# Substitutions in a nanobody designed against a *Thiolapillus* GGDEF domain-containing protein

Target, a GGDEF domain-containing protein from *Thiolapillus* sp.: LWRKARRESSHFRHLSQTDPLTGLYNHAYCYSLAEEEFHRCMRRKQPFVVVVADIDWFKRVNDTYGHAAGDKVLQAIAGVLQKHLGKVGIAGRTGGEEFTCFLPETDLETAIAIVRNCRNDIQPVIDFGKKIGVTLSYGLAVSHGEYKALDILVREADEALYEAKNQGRNQIITHNDVNIRKKA

Starting nanobody (the binder, numbered sequentially like the target): QVQLVESGGGLVQAGGSLRLSCAASGFTSSDYFAGWYRQAPGKEREFVAAIRISDGITYYADSVKGRFTISRDNAKNTVYLQMNSLKPEDTAVYYCAVLIKDTGRGIRFNRYWGQGTQVTVSS

Predicted structure:
């Protein structure tokens, strides 16, 4: 009975923390961890980067190859993101085709280098012998300890992601890049 | 207590090479992110290169890609930066840094810095 209770508690904790398809943190737990690290970084005046990523044309993948293939694509992408971002930060699946990664104590240039490697590491997904090519669009924002709530920083990353999609997808855009273009 | 000791800096002519070393101690994690940053006079500290110790995956700034190589020697707990084809604009204080993920009480990320080593590239 005690061993069964421990297994059930561990199973419940896993379900409350991770996305069952990808193994990344789910939305709620990802943000809970990120809030703690964000406040620590702000108190210590250390940089904190938010990366928001979305699979380009994911509906088209599902429509063309079916949802089972779309699930394989989600799993493959999550594997790449966990490989590069999950070891130096907090990575979660925060939407159907959306991923959010938080990089504590990380400056923007370092984050861009890591995300570029993610982008370059994404390979076609093999499903029943067919190659399914996918790309992501990425939006990044950084805070260096200036007064700012985490949800504001996430919104800035979302704005950069939106710009990446508007500029043709398969791109990495930072919020600073968005501000420069509006001023130009 | 985490300690990072850089060495290998110095004066070198443009086109030359230097190898920086960073000996790390005071922690036991095998899954940490080590890197090099640099700061030229009057400029902000900038990223140069990083390596993940557990699997050797490397990352580079555009300005050094193809000229610099980051590597590791896990037996010596040491990270190296091989700098080839050096240019005057590479002149800076080079800092070793590590980012350690601690999972003992929740998830914590701590970055530690060395004291820096001067690299001067003369024309």
């Amino acid at each position: 009975l005690w061993r069964k209770a421990r297994r059930e508690s561990s199973h419940f904790r896993h379900l409350s923390q991770t996305d069952p398809l990808t193994g990344l943190y789910n939305h709620a737990y990802c943000y809970s961890l990120a809030e703690e690290e964000f406040h620590r970084c702000m108190r210590r005046k250390q940089p904190f980067v938010v990366v928001v990523a979305d699979i380009d044309w994911f509906k088209r993948v599902n429509d063309t190859y079916g949802h089972a293939a779309g699930d394989k694509v989600l799993q493959a992408i999550a594997g790449v993101l966990q490989k590069h971002l999950g070891k130096v930060g907090i990575a979660g699946r925060t939407g159907g085709e959306e991923f959010t990664c938080f990089l504590p104590e990380t400056d923007l240039e370092t984050a861009i280098a890591i995300v570029r490697n993610c982008r370059n590491d994404i390979q076609p997904v093999i499903d029943f012998g067919k190659k399914i090519g996918v790309t992501l669009s990425y939006g990044l924002a950084v805070s260096h300890g200036e007064y700012k709530a985490l949800d504001i920083l996430v919104r800035e990353a979302d704005e950069a992601l939106y710009e990446a999609k508007n500029q043709g997808r398969n791109q990495i855009i930072t919020h600073n890049d968005v501000n420069i273009r509006k001023k130009a | 207590q985490v300690q990072l000791v850089e060495s290998g800096g110095g004066l070198v002519q443009a086109g030359g090479s230097l190898r920086l070393s960073c000996a790390a101690s005071g922690f036991t994690s095998s899954d940490y992110f080590a890197g090099w940053y640099r700061q030229a006079p009057g400029k902000e500290r900038e990223f140069v290169a990083a390596i993940r110790i557990s699997d050797g995956i490397t990352y580079y700034a555009d300005s050094v890609k193809g000229r610099f190589t980051i590597s590791r020697d896990n037996a010596k707990n040491t990270v190296y930066l091989q700098m080839n084809s050096l240019k005057p604009e590479d002149t800076a204080v080079y800092y070793c840094a590590v980012l350690i993920k601690d999972t003992g009480r929740g998830i914590r990320f701590n970055r530690y810095w060395g004291q820096g080593t001067q690299v001067t590239v003369s024309s």

All structures and binding changes described here were predicted computationally, and none was measured in the laboratory.

## Trial 1. R111S

R111S was tried in the starting design, the first template, and predicted binding dropped sharply. The binder's Arg111, in CDR3, had rested against the target's loop residue Glu105 and hydrogen-bonded to it, including to its backbone. The variant could not be placed reliably on the target. Serine probably lacked the reach to replace arginine at this acidic loop.

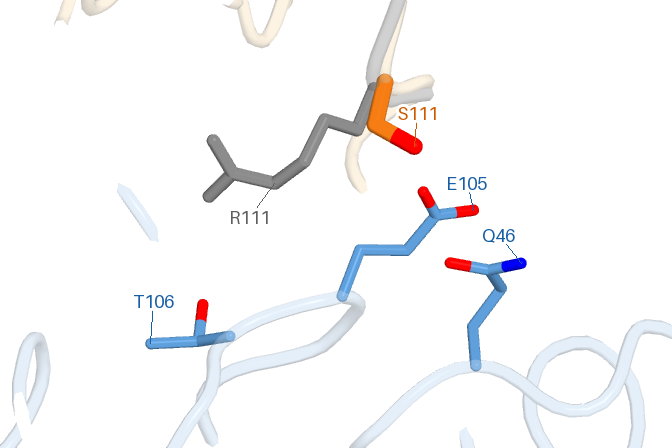
R111S laid onto the template's pose near target Gln46, Glu105 and Thr106, with the old side chain gray, the new one orange and target residues blue. Throughout, dashed lines are the polar contacts of just the one model drawn; a bond that most other predictions lack is treated as absent in the text.

## Trial 2. I107R

With I107R in place, the binder was predicted to engage the target far less well than the template did. Its CDR3 residue Ile107 had packed against the target's Tyr25 and Leu33, whereas the arginine variant had no dependable binding mode. A long, charged side chain was presumably a poor match for this nonpolar patch.

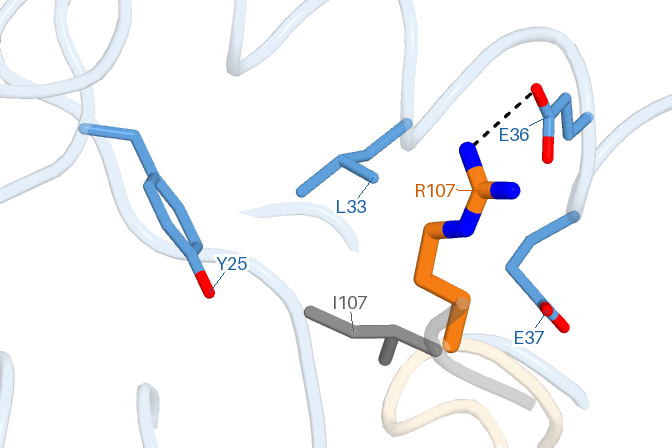
I107R with target Tyr25, Leu33, Glu36 and Glu37.

## Trial 3. F109L

After F109L, the complex was expected to form much less readily. The binder's Phe109, in CDR3, had lain against the target's Glu37, Val88, Gly89, Ile90 and Pro104, with its backbone hydrogen-bonded to Glu37 and Arg40. Leucine gave no convincing docked structure, suggesting that hydrophobicity alone was insufficient here.

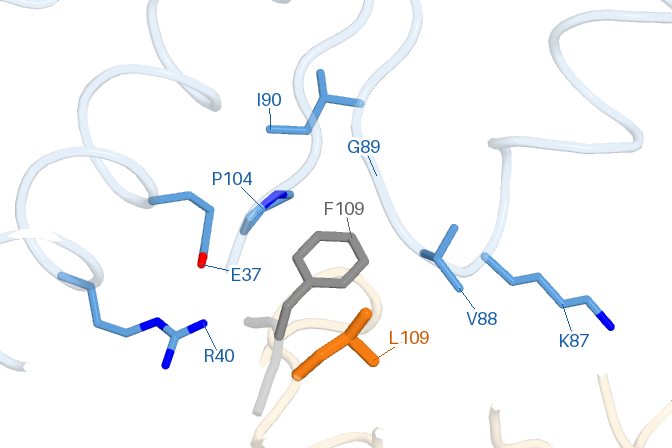
F109L with target Glu37, Arg40, Val88, Ile90 and Pro104.

## Trial 4. Y59F

The Y59F variant was predicted to bind far worse. In CDR2, the binder's Tyr59 had hydrogen-bonded to the target's His84 and packed against the helical residues His84, Ala113, Ile114 and Asn117. The variant's position on the target was uncertain. Since phenylalanine lacks only the hydroxyl, the bond to His84 was probably important.

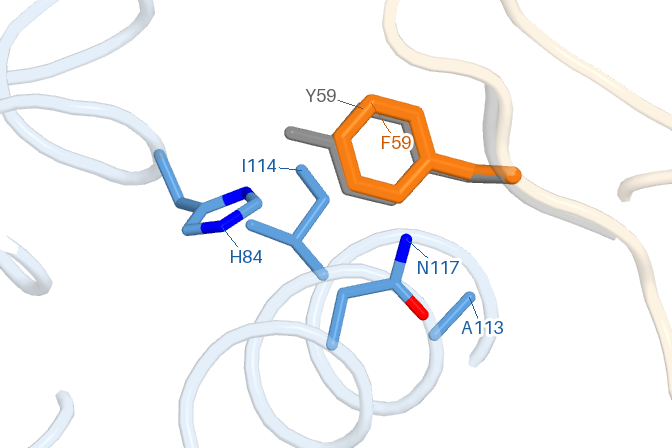
Y59F laid onto the template's pose near target His84, Ala113, Ile114 and Asn117.

## Trial 5. F109Y

For F109Y, the computed verdict was greatly weakened binding. The binder's Phe109 had contacted the target's Val88, Ile90 and Pro104, among others, but no credible complex emerged with tyrosine. The added hydroxyl may have been too bulky or too polar for that site.

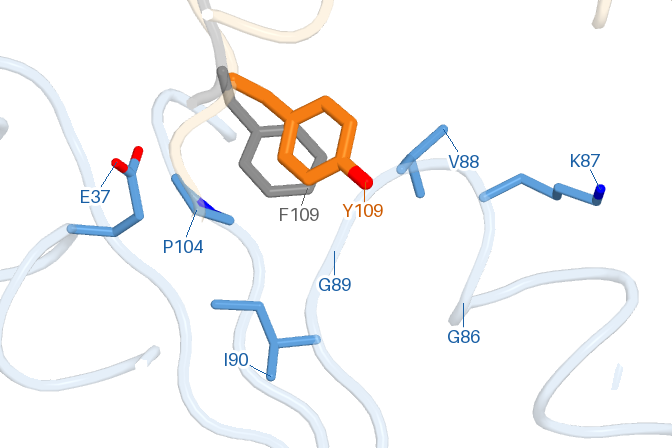
F109Y laid onto the template's pose near target Glu37, Val88, Ile90 and Pro104.

## Trial 6. K101S

K101S was tried, and modelled binding fell steeply. The binder's Lys101, in CDR3, had hydrogen-bonded to the backbone of the target's Gly86, whereas serine made no lasting contact. Binder Ile107 also lost its packing on target Leu33, and binder Phe109 lost its packing and backbone hydrogen bond with target Glu37. The long lysine may therefore have tethered the wider loop.

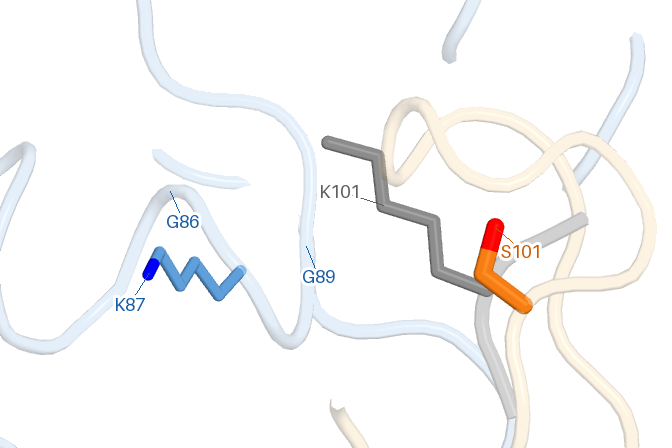
K101S with target Gly86, Lys87 and Gly89.

## Trial 7. F109V

With F109V in place, the binder was predicted to engage the target better than the template did. Its Val109 kept the backbone hydrogen bonds to the target's Glu37 and Arg40 and the packing on Pro104. It gave up the ring's packing on Glu37, Val88, Gly89 and Ile90 and touched Glu105 instead.

Nearby, binder Lys101 gained a hydrogen bond to the backbone of target Gly89, and binder Ile107 exchanged target Tyr25 for Ile90. The compact, β-branched valine may have let CDR3 settle so that its neighbors took over surface vacated by the ring. This variant became the template.

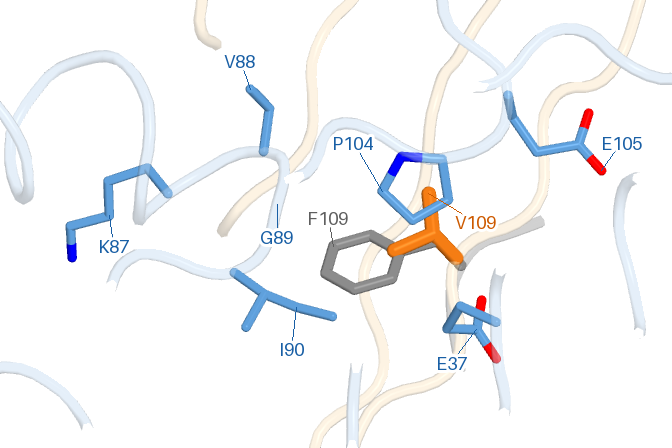
F109V with target Glu37, Val88, Gly89, Ile90, Pro104 and Glu105.

## Trial 8. V109M

After V109M, the complex was expected to form far less readily. The binder's Val109 had fitted against the target's Pro104 and Glu105, but methionine yielded no trustworthy arrangement. As with leucine, nonpolar character was not enough. The position seemed sensitive to exact shape, although the contacts did not establish why phenylalanine had been tolerated.

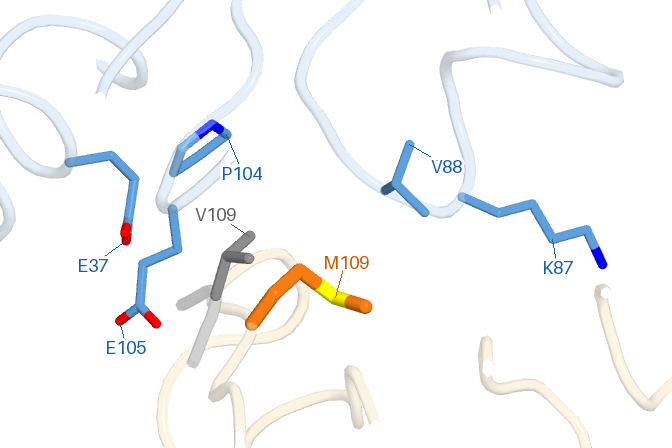
V109M with target Glu37, Val88, Pro104 and Glu105.

## Trial 9. R105P

The R105P variant was predicted to bind much worse. The binder's Arg105, in CDR3, had no persistent target contact, so no lost interaction explained why the variant could not be docked with confidence. Proline restricts the backbone and may have distorted the loop.

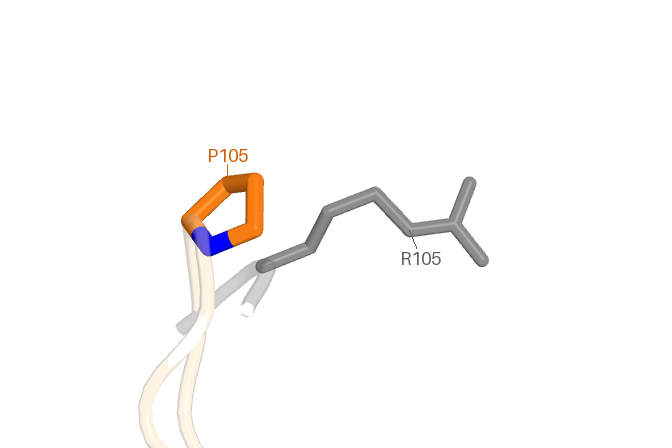
R105P, with no target residue near enough to be drawn.

## Trial 10. I107Y

For I107Y, the computed verdict was substantially weaker binding. The binder's Tyr107 retained isoleucine's packing on the target's Leu33 and Ile90, and added packing on Glu37 and a hydrogen bond to Glu36. Binder Arg105 and Arg108 formed salt bridges with target Glu36, and binder Lys101 packed against target Lys87.

However, binder Lys101 lost its bond to the backbone of target Gly89, while binder Val109 lost its backbone bond to target Glu37 and its packing on Pro104. The larger ring apparently shifted CDR3, trading these interactions for less useful ones.

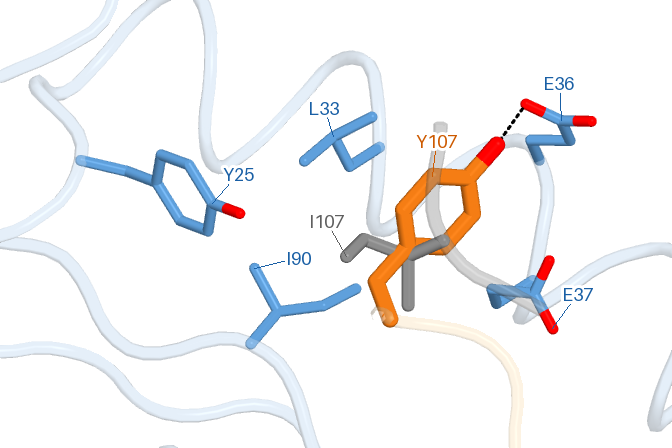
I107Y with target Leu33, Glu36, Glu37 and Ile90.

## Trial 11. K101G

K101G was tried, and predicted binding declined sharply. The binder's Lys101 had hydrogen-bonded to the backbone of the target's Gly86 and Gly89, and with glycine the binder found no well-defined position. As with serine, the likely cause was loss of reach, perhaps compounded by a more flexible loop.

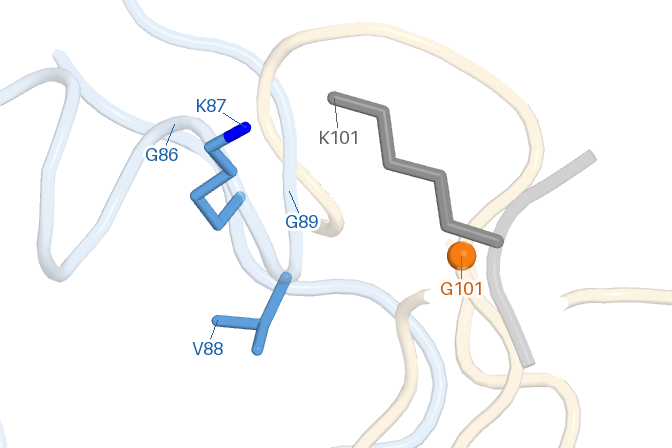
K101G laid onto the template's pose near target Gly86, Lys87, Val88 and Gly89.

## Trial 12. R52L

With R52L in place, modelled engagement of the target was better than the template's. In CDR2, the binder's Arg52 had hydrogen-bonded to the backbone of the target's Lys83 and packed against Lys87; leucine kept only the packing. Binder Asp55 gained a salt bridge with target Lys87, and binder Phe33 gained packing on target Thr110, while binder Tyr37 lost its hydrogen bond to target Asp107.

Removing a positive charge beside the target's lysines probably eased repulsion and favored the pairing with Asp55. The substitution was carried forward alongside F109V in the new template.

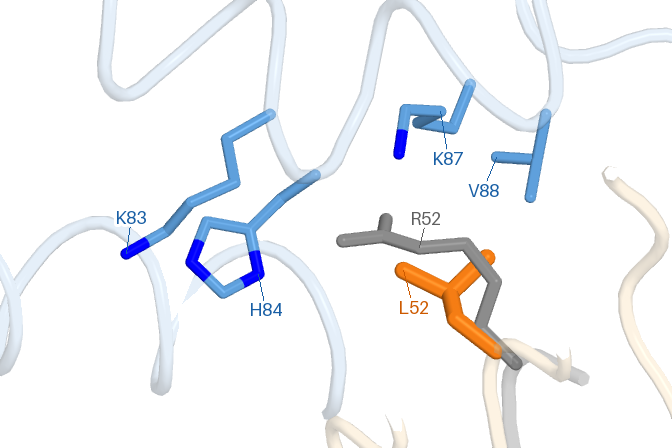
R52L with target Lys83, His84, Lys87 and Val88.

## Trial 13. G106Y

After G106Y, the complex was expected to form about as readily as before. The binder's Gly106, in CDR3, had only grazed the target's Leu33, and tyrosine established no stable contact. At target Glu105, binder Arg111 gained a hydrogen bond through its own backbone, while binder Leu99 lost its packing. The ring appeared to be accommodated without contributing, and the template was retained.

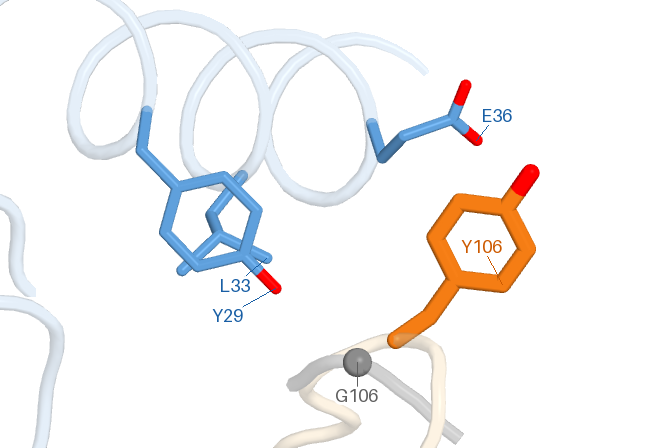
G106Y with target Tyr29, Leu33 and Glu36.

## Trial 14. R111P

The R111P variant was predicted to bind far worse. In the template, the binder's Arg111 packed against the target's Glu105, hydrogen-bonded to its backbone and formed a salt bridge with Asp107. Proline left the binding mode unresolved. Like serine, it lacks both length and positive charge, supporting the inference that arginine complemented this acidic loop.

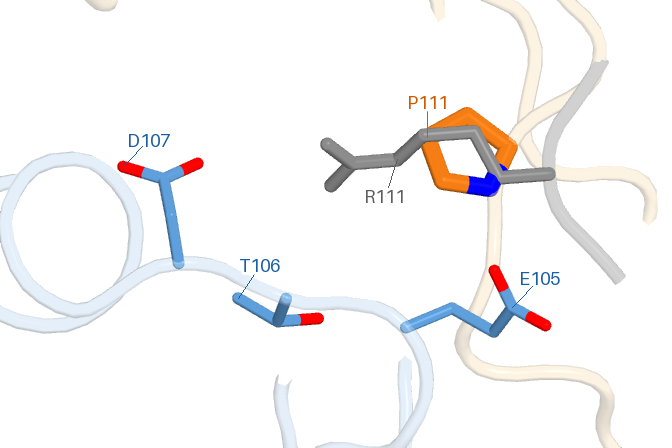
R111P laid onto the template's pose near target Glu105, Thr106 and Asp107.

## Trial 15. Y59L

For Y59L, the computed verdict was severely weakened binding. Leucine removed both the ring of the binder's Tyr59, which covered the target's Ala113, Ile114 and Asn117, and its hydroxyl, the likely partner of target His84. No reliable complex was obtained. Together with Y59F, this suggested that nonpolar packing alone could not satisfy the site.

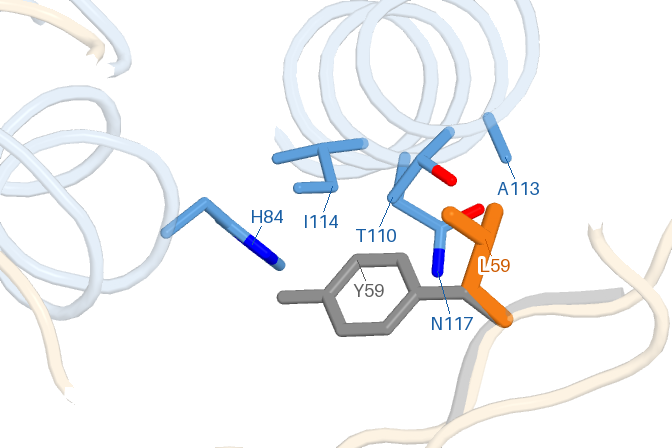
Y59L laid onto the template's pose near target His84, Ala113, Ile114 and Asn117.

## Trial 16. K101Q

K101Q was tried, and predicted binding dropped, though less steeply than with serine or glycine. The binder's Gln101 preserved lysine's hydrogen bonds to the backbone of the target's Gly86 and Gly89 and added packing on Lys87. Binder Leu99 and Val109 lost their packing on target Glu105, while binder Arg111 gained a backbone hydrogen bond to it. A long hydrogen-bond donor thus seemed a partial replacement, with lysine's charge or extra reach perhaps accounting for the difference.

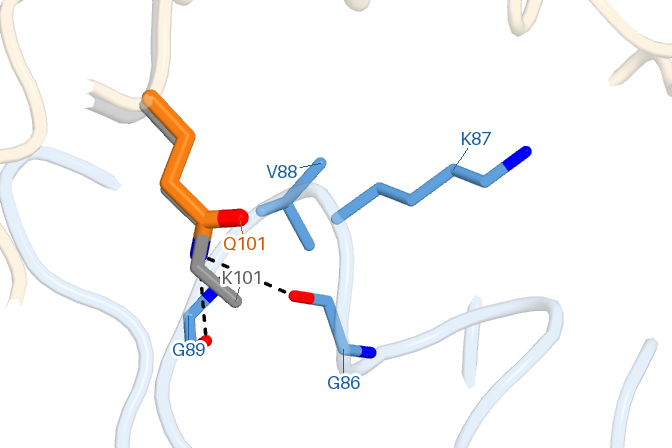
K101Q with target Gly86, Lys87, Val88 and Gly89.

## Final design and target preferences

The best design overall was R52L/F109V, which had a confidently modelled interface and was predicted to bind far better than the starting nanobody.

Final sequence: QVQLVESGGGLVQAGGSLRLSCAASGFTSSDYFAGWYRQAPGKEREFVAAILISDGITYYADSVKGRFTISRDNAKNTVYLQMNSLKPEDTAVYYCAVLIKDTGRGIRVNRYWGQGTQVTVSS

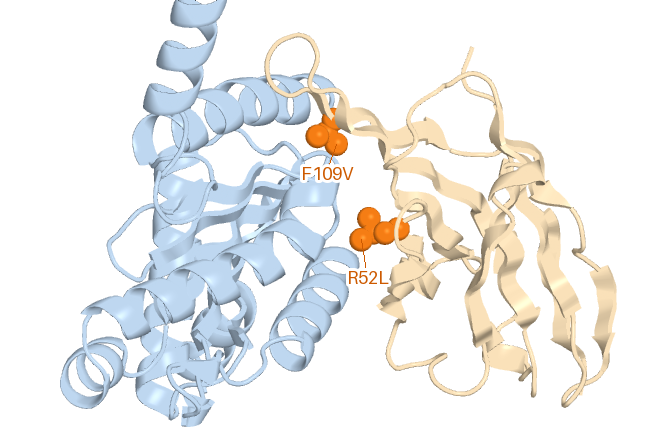
The whole final complex, with the target pale blue, the binder pale orange and the R52L/F109V side chains as orange spheres.

In the binder's CDR3, the predictions favored a compact valine at 109 beside target Pro104 and Glu105, and an aliphatic isoleucine at 107 against target Leu33 and Ile90. They also favored long, basic side chains: lysine at 101 to reach the target backbone at Gly86 and Gly89, and arginine at 111 for target Glu105 and Asp107. In CDR2, they favored tyrosine at 59, with its hydroxyl available to target His84, and an uncharged leucine at 52 beside target Lys87. That lysine paired with binder Asp31 and Asp55, which were never varied.

The predictions argued against short side chains at binder positions 101 and 111, loss of the hydroxyl at 59, arginine or tyrosine at 107, leucine, methionine or tyrosine at 109, and proline at 105 or 111. Tyrosine at 106 made little difference. Overall, they favored side chains that kept CDR3 seated against the target over those that added contacts at their neighbors' expense.